A helical protein surface that mixes greasy side chains with acidic and polar ones poses a chemical problem: a binder must cover the greasy groups without stranding the others, away from water and short of a partner. The target here is a death-on-curing family toxin from a type II toxin-antitoxin system of Candidatus Roizmanbacteria, and the binder is an antibody Fv.

Target: MGKPFRILQTNKKEIVVINLSLEQILLIHEDQINSYGGSHGLQDVALFESAVYRSHATFGGIDLYPSIYEKAGALVHSLLLNHPFVDGNKRTAMASMLVFLEINGYLFSATQKELVKTALSIENKKWNIKQISLWLQKHSKKIRR

Starting design: VH: QVQLVQSGAEVKKPGSSVKVSCKASGGTLSAYGVSWVRQAPGQGLEWMGWIVPISGQKNYAQKFQGRVIITADESSNTAYMELNSLKSEDTAVYYCAKKFTKLIIRPGSITFRYEVIWGQGTMVTVSS VL: DIVLTQTPLSLPVSLGDQASISCRSSQSVSKYLLSDSAHWYLQKPGQSPKLLIYKSSYRASGVPDRFSGSGSGTDFTLKISRVEAEDLGVYFCSQTDSSNIITFGAGTKLELK

Modelled complex:
């Protein structure tokens, strides 16, 4: 398959969600450790796989997290709560969420202070996936190509 | 493009210390690790240690533990390697190297690029 | 402590030959680290090392496609499909462990017969 054609059409059933692979999230983790320090390593493979695939979940063939913002919310929530890495779980979860939005054509904007506060709120179970989704929607806009 | 420029060659007596500098230009040193690697004449590459300048996290190779001090100064964009109690066996070219991963994000795709930039090397000669 | 064993230590070739260099690790790096693999460098006389292959099989920017890497676990291979004069020099493999400790192989000198 060649380069993906840009999704400029307004027909939503032609929009393809691009999910991060296990490998891509591991590369994001490696980048966070190399950039900011900590130890490399995945301490629980099953929790990692579960967290990554949560946003893909279906029931009766229907997405449990149908919007891009709900999928991003499920991804970050599960990575933070499952804590699958030796180090850098918070950074990796937040970065993965942001990368997921960007590859799906959404530009996210928030201050570093807001990002830290939100990560703590999710980790302390003060925010559920719906609340994360609404926060992401508030801070994002769709990129027209 | 980031470049790493190292301090000049040095001649030292046994028992003394040397401090080699590695200054980044065309970019910042602060993120991504900086390694120090040496190469004795006619020999292979020997990793000495690593620092992440923004966090200050560092590790040393076991062989150099207790003799090497690796530091970074973000304000001058410079990393340093100090080797104490020099012996003739420490005669080598000393390199700094910076490695990092670049994320390239486009609509519909993500690509990772791994890069390593090396300094030009600093010859340190230890002779009586 | 990871030990990397390169073979051969010297590889005489004619231009246009295929070349193959082996790197064996004393320990299997975790399969769950994407960087749990060998990196390959070329050092030409009087120059700093240059990255050729990272994570066993990915070519660094600007590296010709005649270079390929493969392997996993403890056994890694660098291949050059057609050796050119600019490929002569010393090839090093390296690995990084989970604590960012780096080990280099002893090197393989690629030289003309």
């Amino acid at each position: 398959m060649g380069k993906p054609f840009r999704i400029l059409q307004t027909n939503k059933k032609e929009i393809v969600v691009i999910n991060l692979s296990l490998e891509q999230i591991l590369l994001i983790h490696e980048d966070q450790i190399n950039s900011y320090g900590g130890s490399h390593g995945l301490q629980d493979v099953a929790l990692f796989e579960s967290a990554v695939y949560r946003s893909h979940a279906t029931f009766g063939g229907i997405d449990l997290y149908p919007s891009i913002y709900e999928k991003a919310g499920a991804l970050v929530h599960s990575l933070l709560l499952n804590h699958p890495f030796v180090d850098g779980n918070k950074r990796t979860a937040m970065a993965s969420m942001l990368v997921f939005l960007e590859i799906n054509g959404y530009l996210f904007s928030a201050t570093q202070k807001e990002l830290v506060k939100t990560a703590l709120s999710i980790e302390n179970k003060k925010w559920n996936i719906k609340q994360i989704s609404l926060w992401l929607q508030k801070h994002s806009k769709k990129i027209r190509r | 493009q980031v470049q790493l420029v190292q301090s000049g060659a040095e001649v030292k007596k046994p028992g003394s210390s040397v401090k080699v500098s590695c200054k980044a230009s065309g970019g910042t040193l602060s993120a991504y690790g900086v390694s120090w690697v040496r190469q004795a004449p006619g020999q292979g590459l020997e990793w000495m240690g690593w620092i992440v300048p923004i966090s200050g996290q560092k590790n040393y190779a076991q062989k150099f533990q207790g003799r090497v001090i690796i530091t970074a100064d973000e304000s001058s964009n410079t990393a340093y390697m100090e080797l104490n109690s020099l012996k003739s066996e420490d005669t080598a070219v000393y390199y700094c190297a910076k490695k990092f991963t670049k994320l390239i994000i486009r609509p519909g795709s993500i690509t990772f690029r791994y890069e390593v930039i090396w300094g030009q090397g600093t010859m340190v000669t230890v002779s009586s | 402590d990871i030990v990397l064993t390169q073979t051969p230590l010297s590889l005489p070739v004619s231009l246009g030959d295929q070349a193959s260099i082996s790197c064996r690790s004393s320990q299997s790096v975790s399969k769950y680290l994407l960087s749990d693999s060998a990196h390959w460098y070329l050092q030409k006389p009087g120059q700093s090392p240059k990255l050729l292959i990272y994570k066993s099989s990915y070519r660094a920017s600007g590296v010709p496609d005649r270079f390929s890497g493969s392997g996993s676990g403890t056994d890694f291979t660098l291949k050059i499909s057609r050796v050119e004069a600019e490929d002569l020099g010393v090839y090093f493999c390296s690995q990084t462990d989970s604590s960012n400790i780096i080990t280099f192989g002893a090197g393989t000198k690629l030289e003309l017969k």

All structures and binding outcomes here come from computation, and none has been measured in the laboratory. Residues are numbered sequentially along each chain, not by an antibody scheme, and binder residues are marked VH or VL. The starting design, which the model cannot place reliably on the target, is the first running best.

Is the design with VH Tyr32His predicted to bind worse than the running best?

Result: No, it is predicted to bind about the same. Exchanging one aromatic ring for a smaller one in CDR-H1 leaves the placement uncertain, so there are no dependable contacts to compare. The starting design stays.

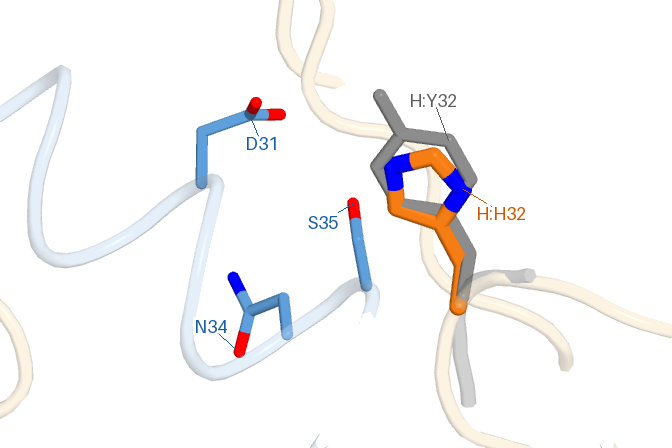
VH Tyr32His near target Asp31, Asn34 and Ser35, with the old side chain gray, the new one orange and target residues blue. Only one of the repeated predictions is pictured each time, with dashes for its possible hydrogen bonds; the description keeps to bonds found in a majority of the models.

Would you keep or drop the design with VH Tyr32Val and VH Ile105Leu?

Result: Drop it; predicted binding suffers. These mutations, in CDR-H1 and CDR-H3 respectively, still give no settled binding mode. Contacts cannot explain the decline, and neither mutation can be singled out.

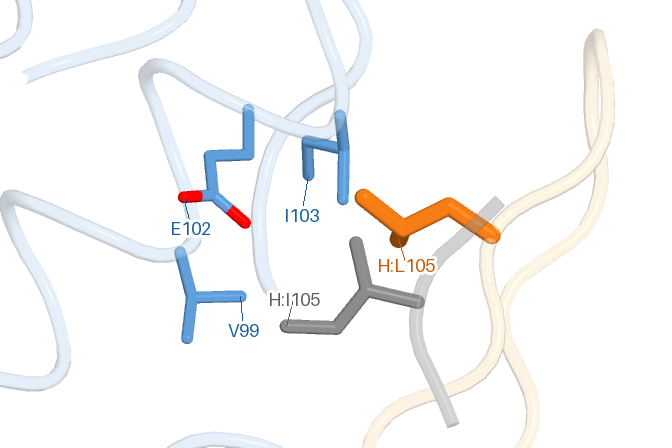
VH Ile105Leu near target Val99, Glu102 and Ile103.

Is the pair VH Tyr32Asn and VH Thr101Ile expected to enhance affinity, reduce it or be neutral?

Result: It enhances predicted affinity, and a well-defined complex appears. VH Asn32 hydrogen-bonds to target Ser35. In CDR-H3, VH Ile101 lies against target Leu27, Glu30 and Asp31, while its backbone hydrogen-bonds to that aspartate. Either mutation could be responsible, and both enter the running best.

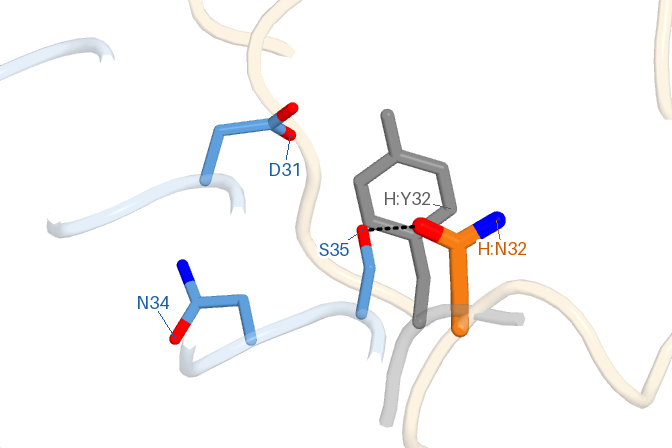
VH Tyr32Asn near target Asp31, Asn34 and Ser35.

In which direction, if any, does predicted binding move with VH Phe112Val and VH Tyr114Glu?

Result: Sharply downward, and the placement becomes unreliable again. In CDR-H3, VH Phe112 had covered target Gln24, Leu27 and Ile28, and VH Tyr114 had hydrogen-bonded to target Glu30. Valine offers less surface, and glutamate would bring one negative charge toward another. Either could do the damage, and both are discarded.

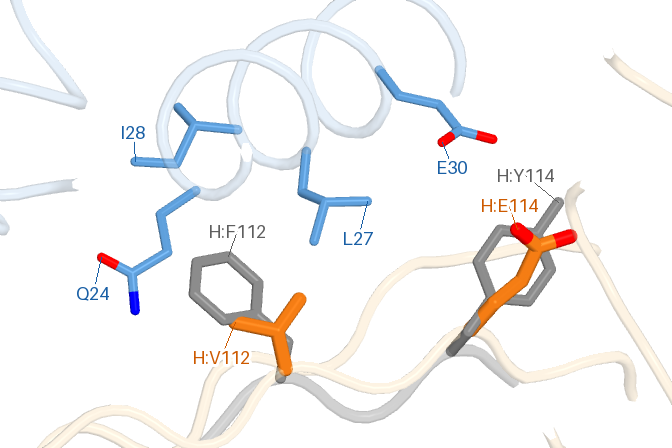
VH Phe112Val and Tyr114Glu near target Gln24, Leu27, Ile28 and Glu30.

Is the modelled interaction likely to be reinforced by VH Pro107Ile?

Result: Yes, it is likely reinforced. Proline at this CDR-H3 position met only target Gly105, whereas isoleucine also reaches target Ile143 and Arg145. The wider nonpolar contact seems to outweigh losses elsewhere, as VH Ile101 leaves target Leu27 and VH Ile110 leaves target Ile103. The mutation is carried forward.

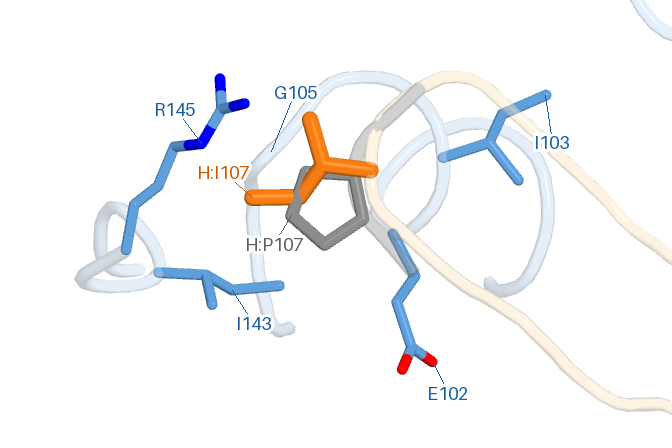
VH Pro107Ile near target Gly105, Ile143 and Arg145.

With VH Leu103Ile, is the design expected to hold the target as well as before?

Result: Yes, and the predicted hold is better. This CDR-H3 leucine only grazed target Ile28, Asp31 and Val99, while isoleucine settles against Asp31. VH Ile101 also regains target Leu27, and VL Tyr32 gains a hydrogen bond to target Glu49. The two side chains are isomers, so shape probably accounts for the gain. This becomes the running best.

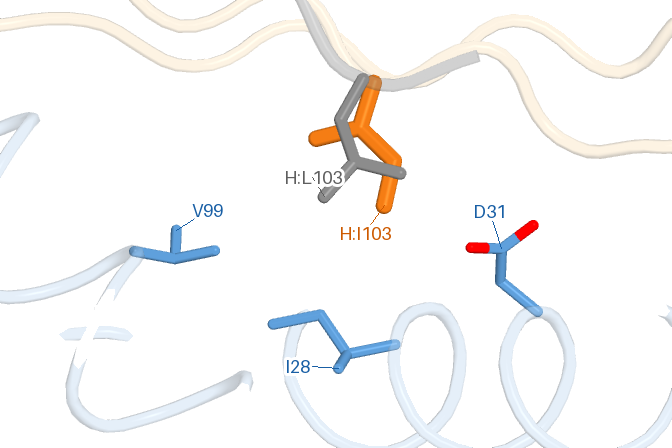
VH Leu103Ile near target Ile28, Asp31 and Val99.

Does VH Ile110Phe make for a worse predicted binder than the running best?

Result: No, a better one. Isoleucine here in CDR-H3 merely brushed the target, but phenylalanine rests on target Gln24, Ile28 and Val99, apparently filling a largely hydrophobic patch. VH Phe112 gives up target Gln24 and Ile28, while VH Ile103 gains Ile28. The phenylalanine is kept.

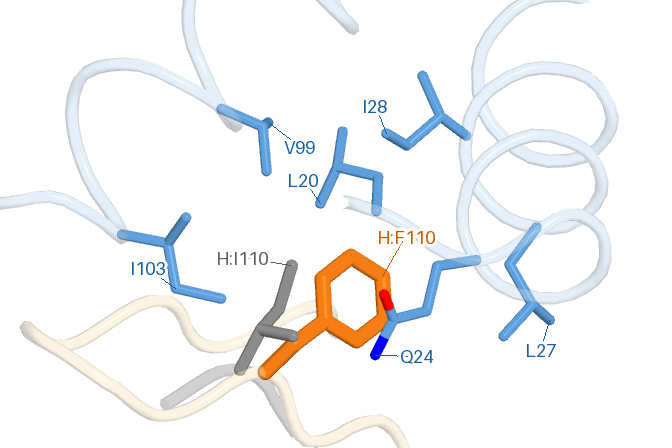
VH Ile110Phe near target Gln24, Ile28 and Val99.

Should the design with VH Ile101Thr be kept or dropped?

Result: Dropped, since predicted binding weakens. Isoleucine lay against target Glu30 and Asp31. The restored threonine hydrogen-bonds to Asp31 and touches target Asn34, and VH Ile103 picks up Asp31, but VH Tyr114 loses its bond to Glu30. A new hydrogen bond may not repay that loss and the smaller nonpolar surface.

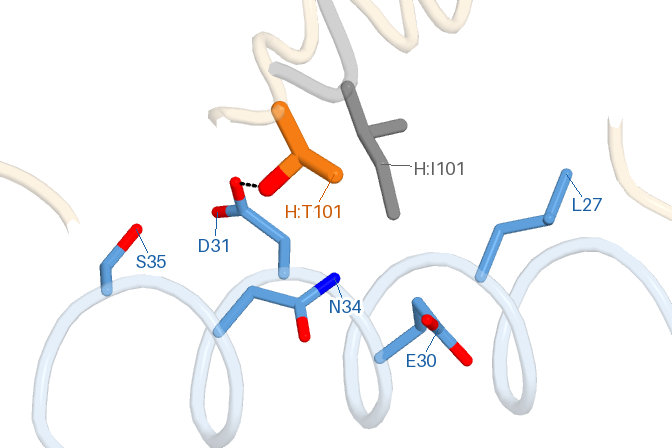
VH Ile101Thr near target Glu30, Asp31 and Asn34.

How would you classify VH Gly108Ile with VL Leu34Gln: predicted to enhance affinity, reduce it or be neutral?

Result: It greatly reduces predicted affinity, leaving no trustworthy complex. VH Gly108 in CDR-H3 had made a backbone-to-backbone hydrogen bond with target Ile103, and VL Leu34 in CDR-L1 had leaned on target Glu30 and His40. A branched residue might strain the loop, or glutamine might spoil a nonpolar contact. Neither is kept.

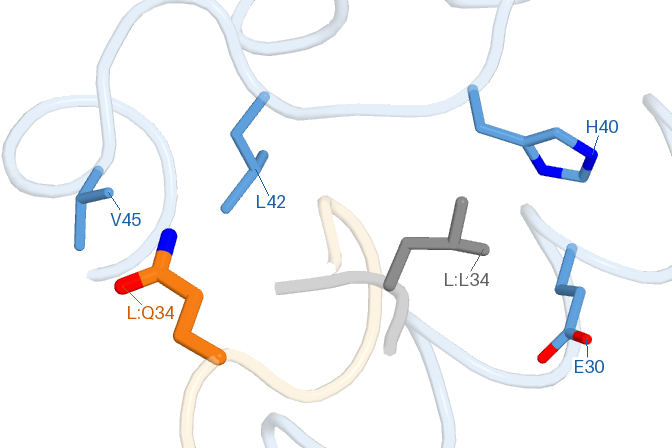
VL Leu34Gln, laid onto the earlier design's pose, near target Glu30 and His40.

Which way, if at all, do VH Ile105Val and VL Leu33Asn shift predicted binding?

Result: Upward. Valine touches the same target residues as isoleucine did: Val99, Glu102 and Ile103. In CDR-L1, VL Leu33 only skimmed target Leu42, and asparagine has no lasting partner. The contacts do not explain the gain or assign it to either mutation, and both are carried forward.

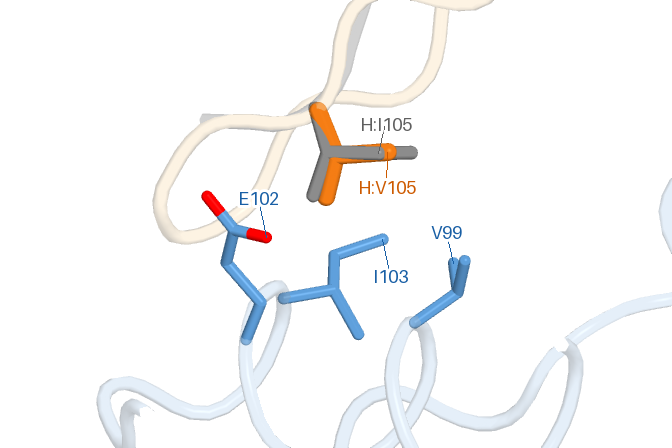
VH Ile105Val near target Val99, Glu102 and Ile103.

Is VH Asn32Tyr likely to strengthen the modelled interaction?

Result: No, it likely undermines it. Asparagine held target Ser35 by both backbone and side-chain hydrogen bonds. Tyrosine trades these for a bond to target Asp31 and contact with target Asn34, while VH Ile103 loses target Leu27. A short polar side chain seems to suit this spot better than a ring, so asparagine stays.

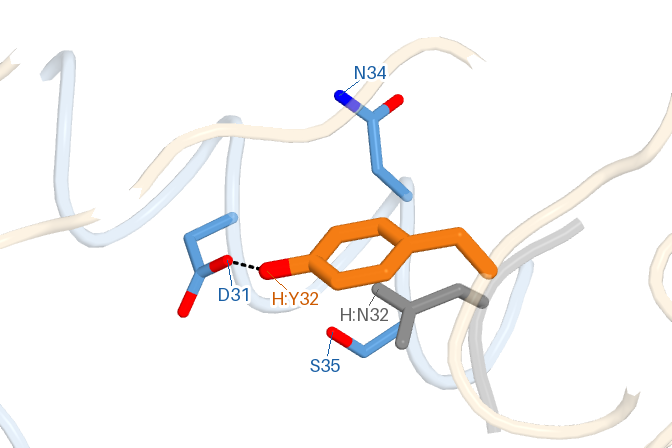
VH Asn32Tyr near target Asp31, Asn34 and Ser35.

Is a design with VH Ile101Trp and VL Ser98Gly expected to grip the target as well as before?

Result: No, its predicted grip is far weaker. Tryptophan keeps isoleucine's contacts and adds a hydrogen bond to the backbone of target Leu27, but target Glu30 loses its salt bridge to VH Lys99 and its bond to VH Tyr114. In CDR-L3, glycine retains the backbone bond to target His40 but not serine's close packing there. The bulky ring may displace its neighbours, though either mutation could contribute, and both are dropped.

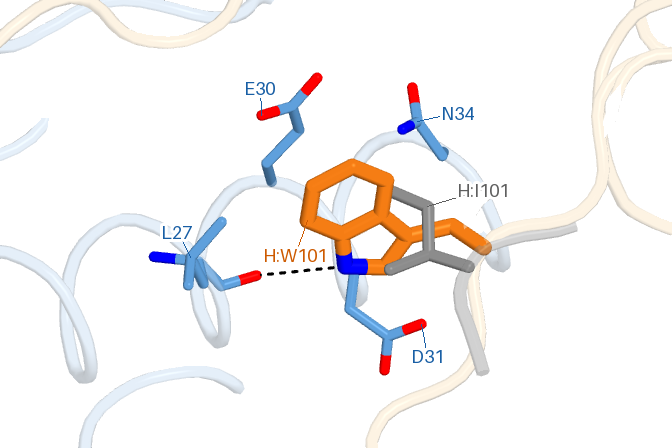
VH Ile101Trp near target Leu27, Glu30 and Asp31.

Does VH Gly108Lys leave the design a worse predicted binder than the running best?

Result: No, it is about the same. Lysine preserves the backbone bond to target Ile103 and adds contact with target Ile18, to no clear benefit. Glycine therefore seems dispensable, which casts some suspicion on VL Leu34Gln in the earlier pair, although lysine lacks isoleucine's branching. The running best is unchanged.

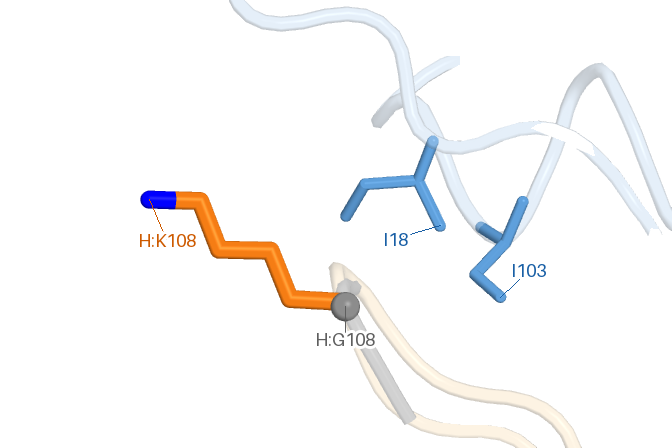
VH Gly108Lys near target Ile18 and Ile103.

Would you keep VH Ile107Leu or drop it?

Result: Either way, predicted binding hardly shifts. Leucine keeps target Arg145 and exchanges target Gly105 and Ile143 for Asn104. This position seems to accept either aliphatic shape, and isoleucine remains.

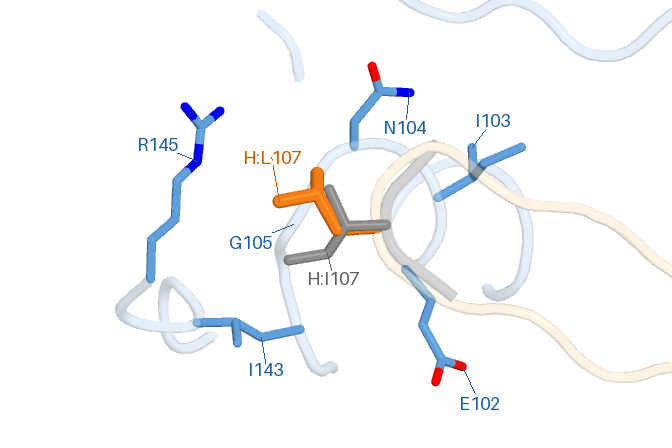
VH Ile107Leu near target Asn104, Gly105, Ile143 and Arg145.

Are VH Gly33Trp and VH Ile107Asp together predicted to enhance affinity, reduce it or be neutral?

Result: They reduce predicted affinity greatly. Tryptophan in CDR-H1 keeps glycine's backbone bond to target Asn34. Aspartate keeps target Gly105 but loses Ile143 and Arg145, forming no salt bridge with the arginine. VL Ser98 also parts from target His40. Crowding, lost nonpolar contact or both may be responsible, and neither mutation is kept.

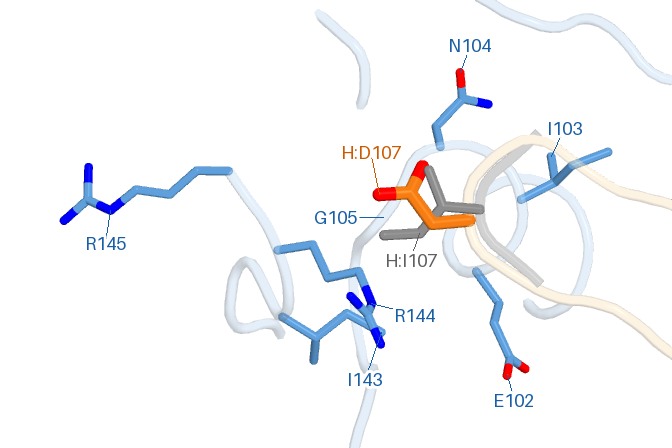
VH Ile107Asp near target Gly105, Ile143 and Arg145.

The best design overall carries VH Tyr32Asn, Thr101Ile, Leu103Ile, Ile105Val, Pro107Ile and Ile110Phe, plus VL Leu33Asn. It is predicted to bind far better than the starting design, with a confidently modelled interface.

Final design: VH: QVQLVQSGAEVKKPGSSVKVSCKASGGTLSANGVSWVRQAPGQGLEWMGWIVPISGQKNYAQKFQGRVIITADESSNTAYMELNSLKSEDTAVYYCAKKFIKIIVRIGSFTFRYEVIWGQGTMVTVSS VL: DIVLTQTPLSLPVSLGDQASISCRSSQSVSKYNLSDSAHWYLQKPGQSPKLLIYKSSYRASGVPDRFSGSGSGTDFTLKISRVEAEDLGVYFCSQTDSSNIITFGAGTKLELK

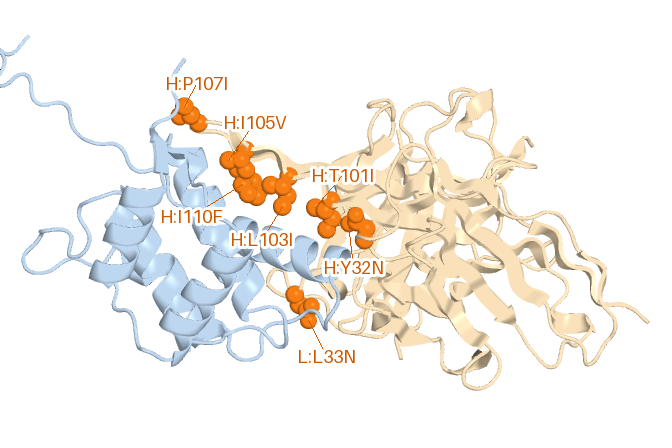
The final complex, with the target pale blue, the binder pale orange and side chains that differ from the start as orange spheres.

What does this target want from a binder? The predictions favor a largely hydrophobic CDR-H3: isoleucine at VH 101 and 103 along target Leu27 and Asp31, phenylalanine at VH 110 over target Ile28 and Val99, and isoleucine or leucine at VH 107 beside target Arg145. VH Val105 and Phe112 extend this surface, while VH 108 bonds through its backbone and tolerates lysine.

Around that core, the predictions favor asparagine at VH 32 for target Ser35, and VH Lys99 and Tyr114 as partners for target Glu30. VH Val52 and Ile54 cover target Tyr36, VL Tyr32 and Leu34 cover target Leu26, and VL Ser98 and Asn100 engage target His40.

The predictions disfavor tyrosine at VH 32 and threonine at VH 101. On the weaker evidence of paired mutations, they also argue against tryptophan at VH 33 or 101, acids at VH 107 or 114, smaller residues at VH 112 or VL 98, and glutamine at VL 34. An added contact seems a poor trade when it costs target Glu30 a partner.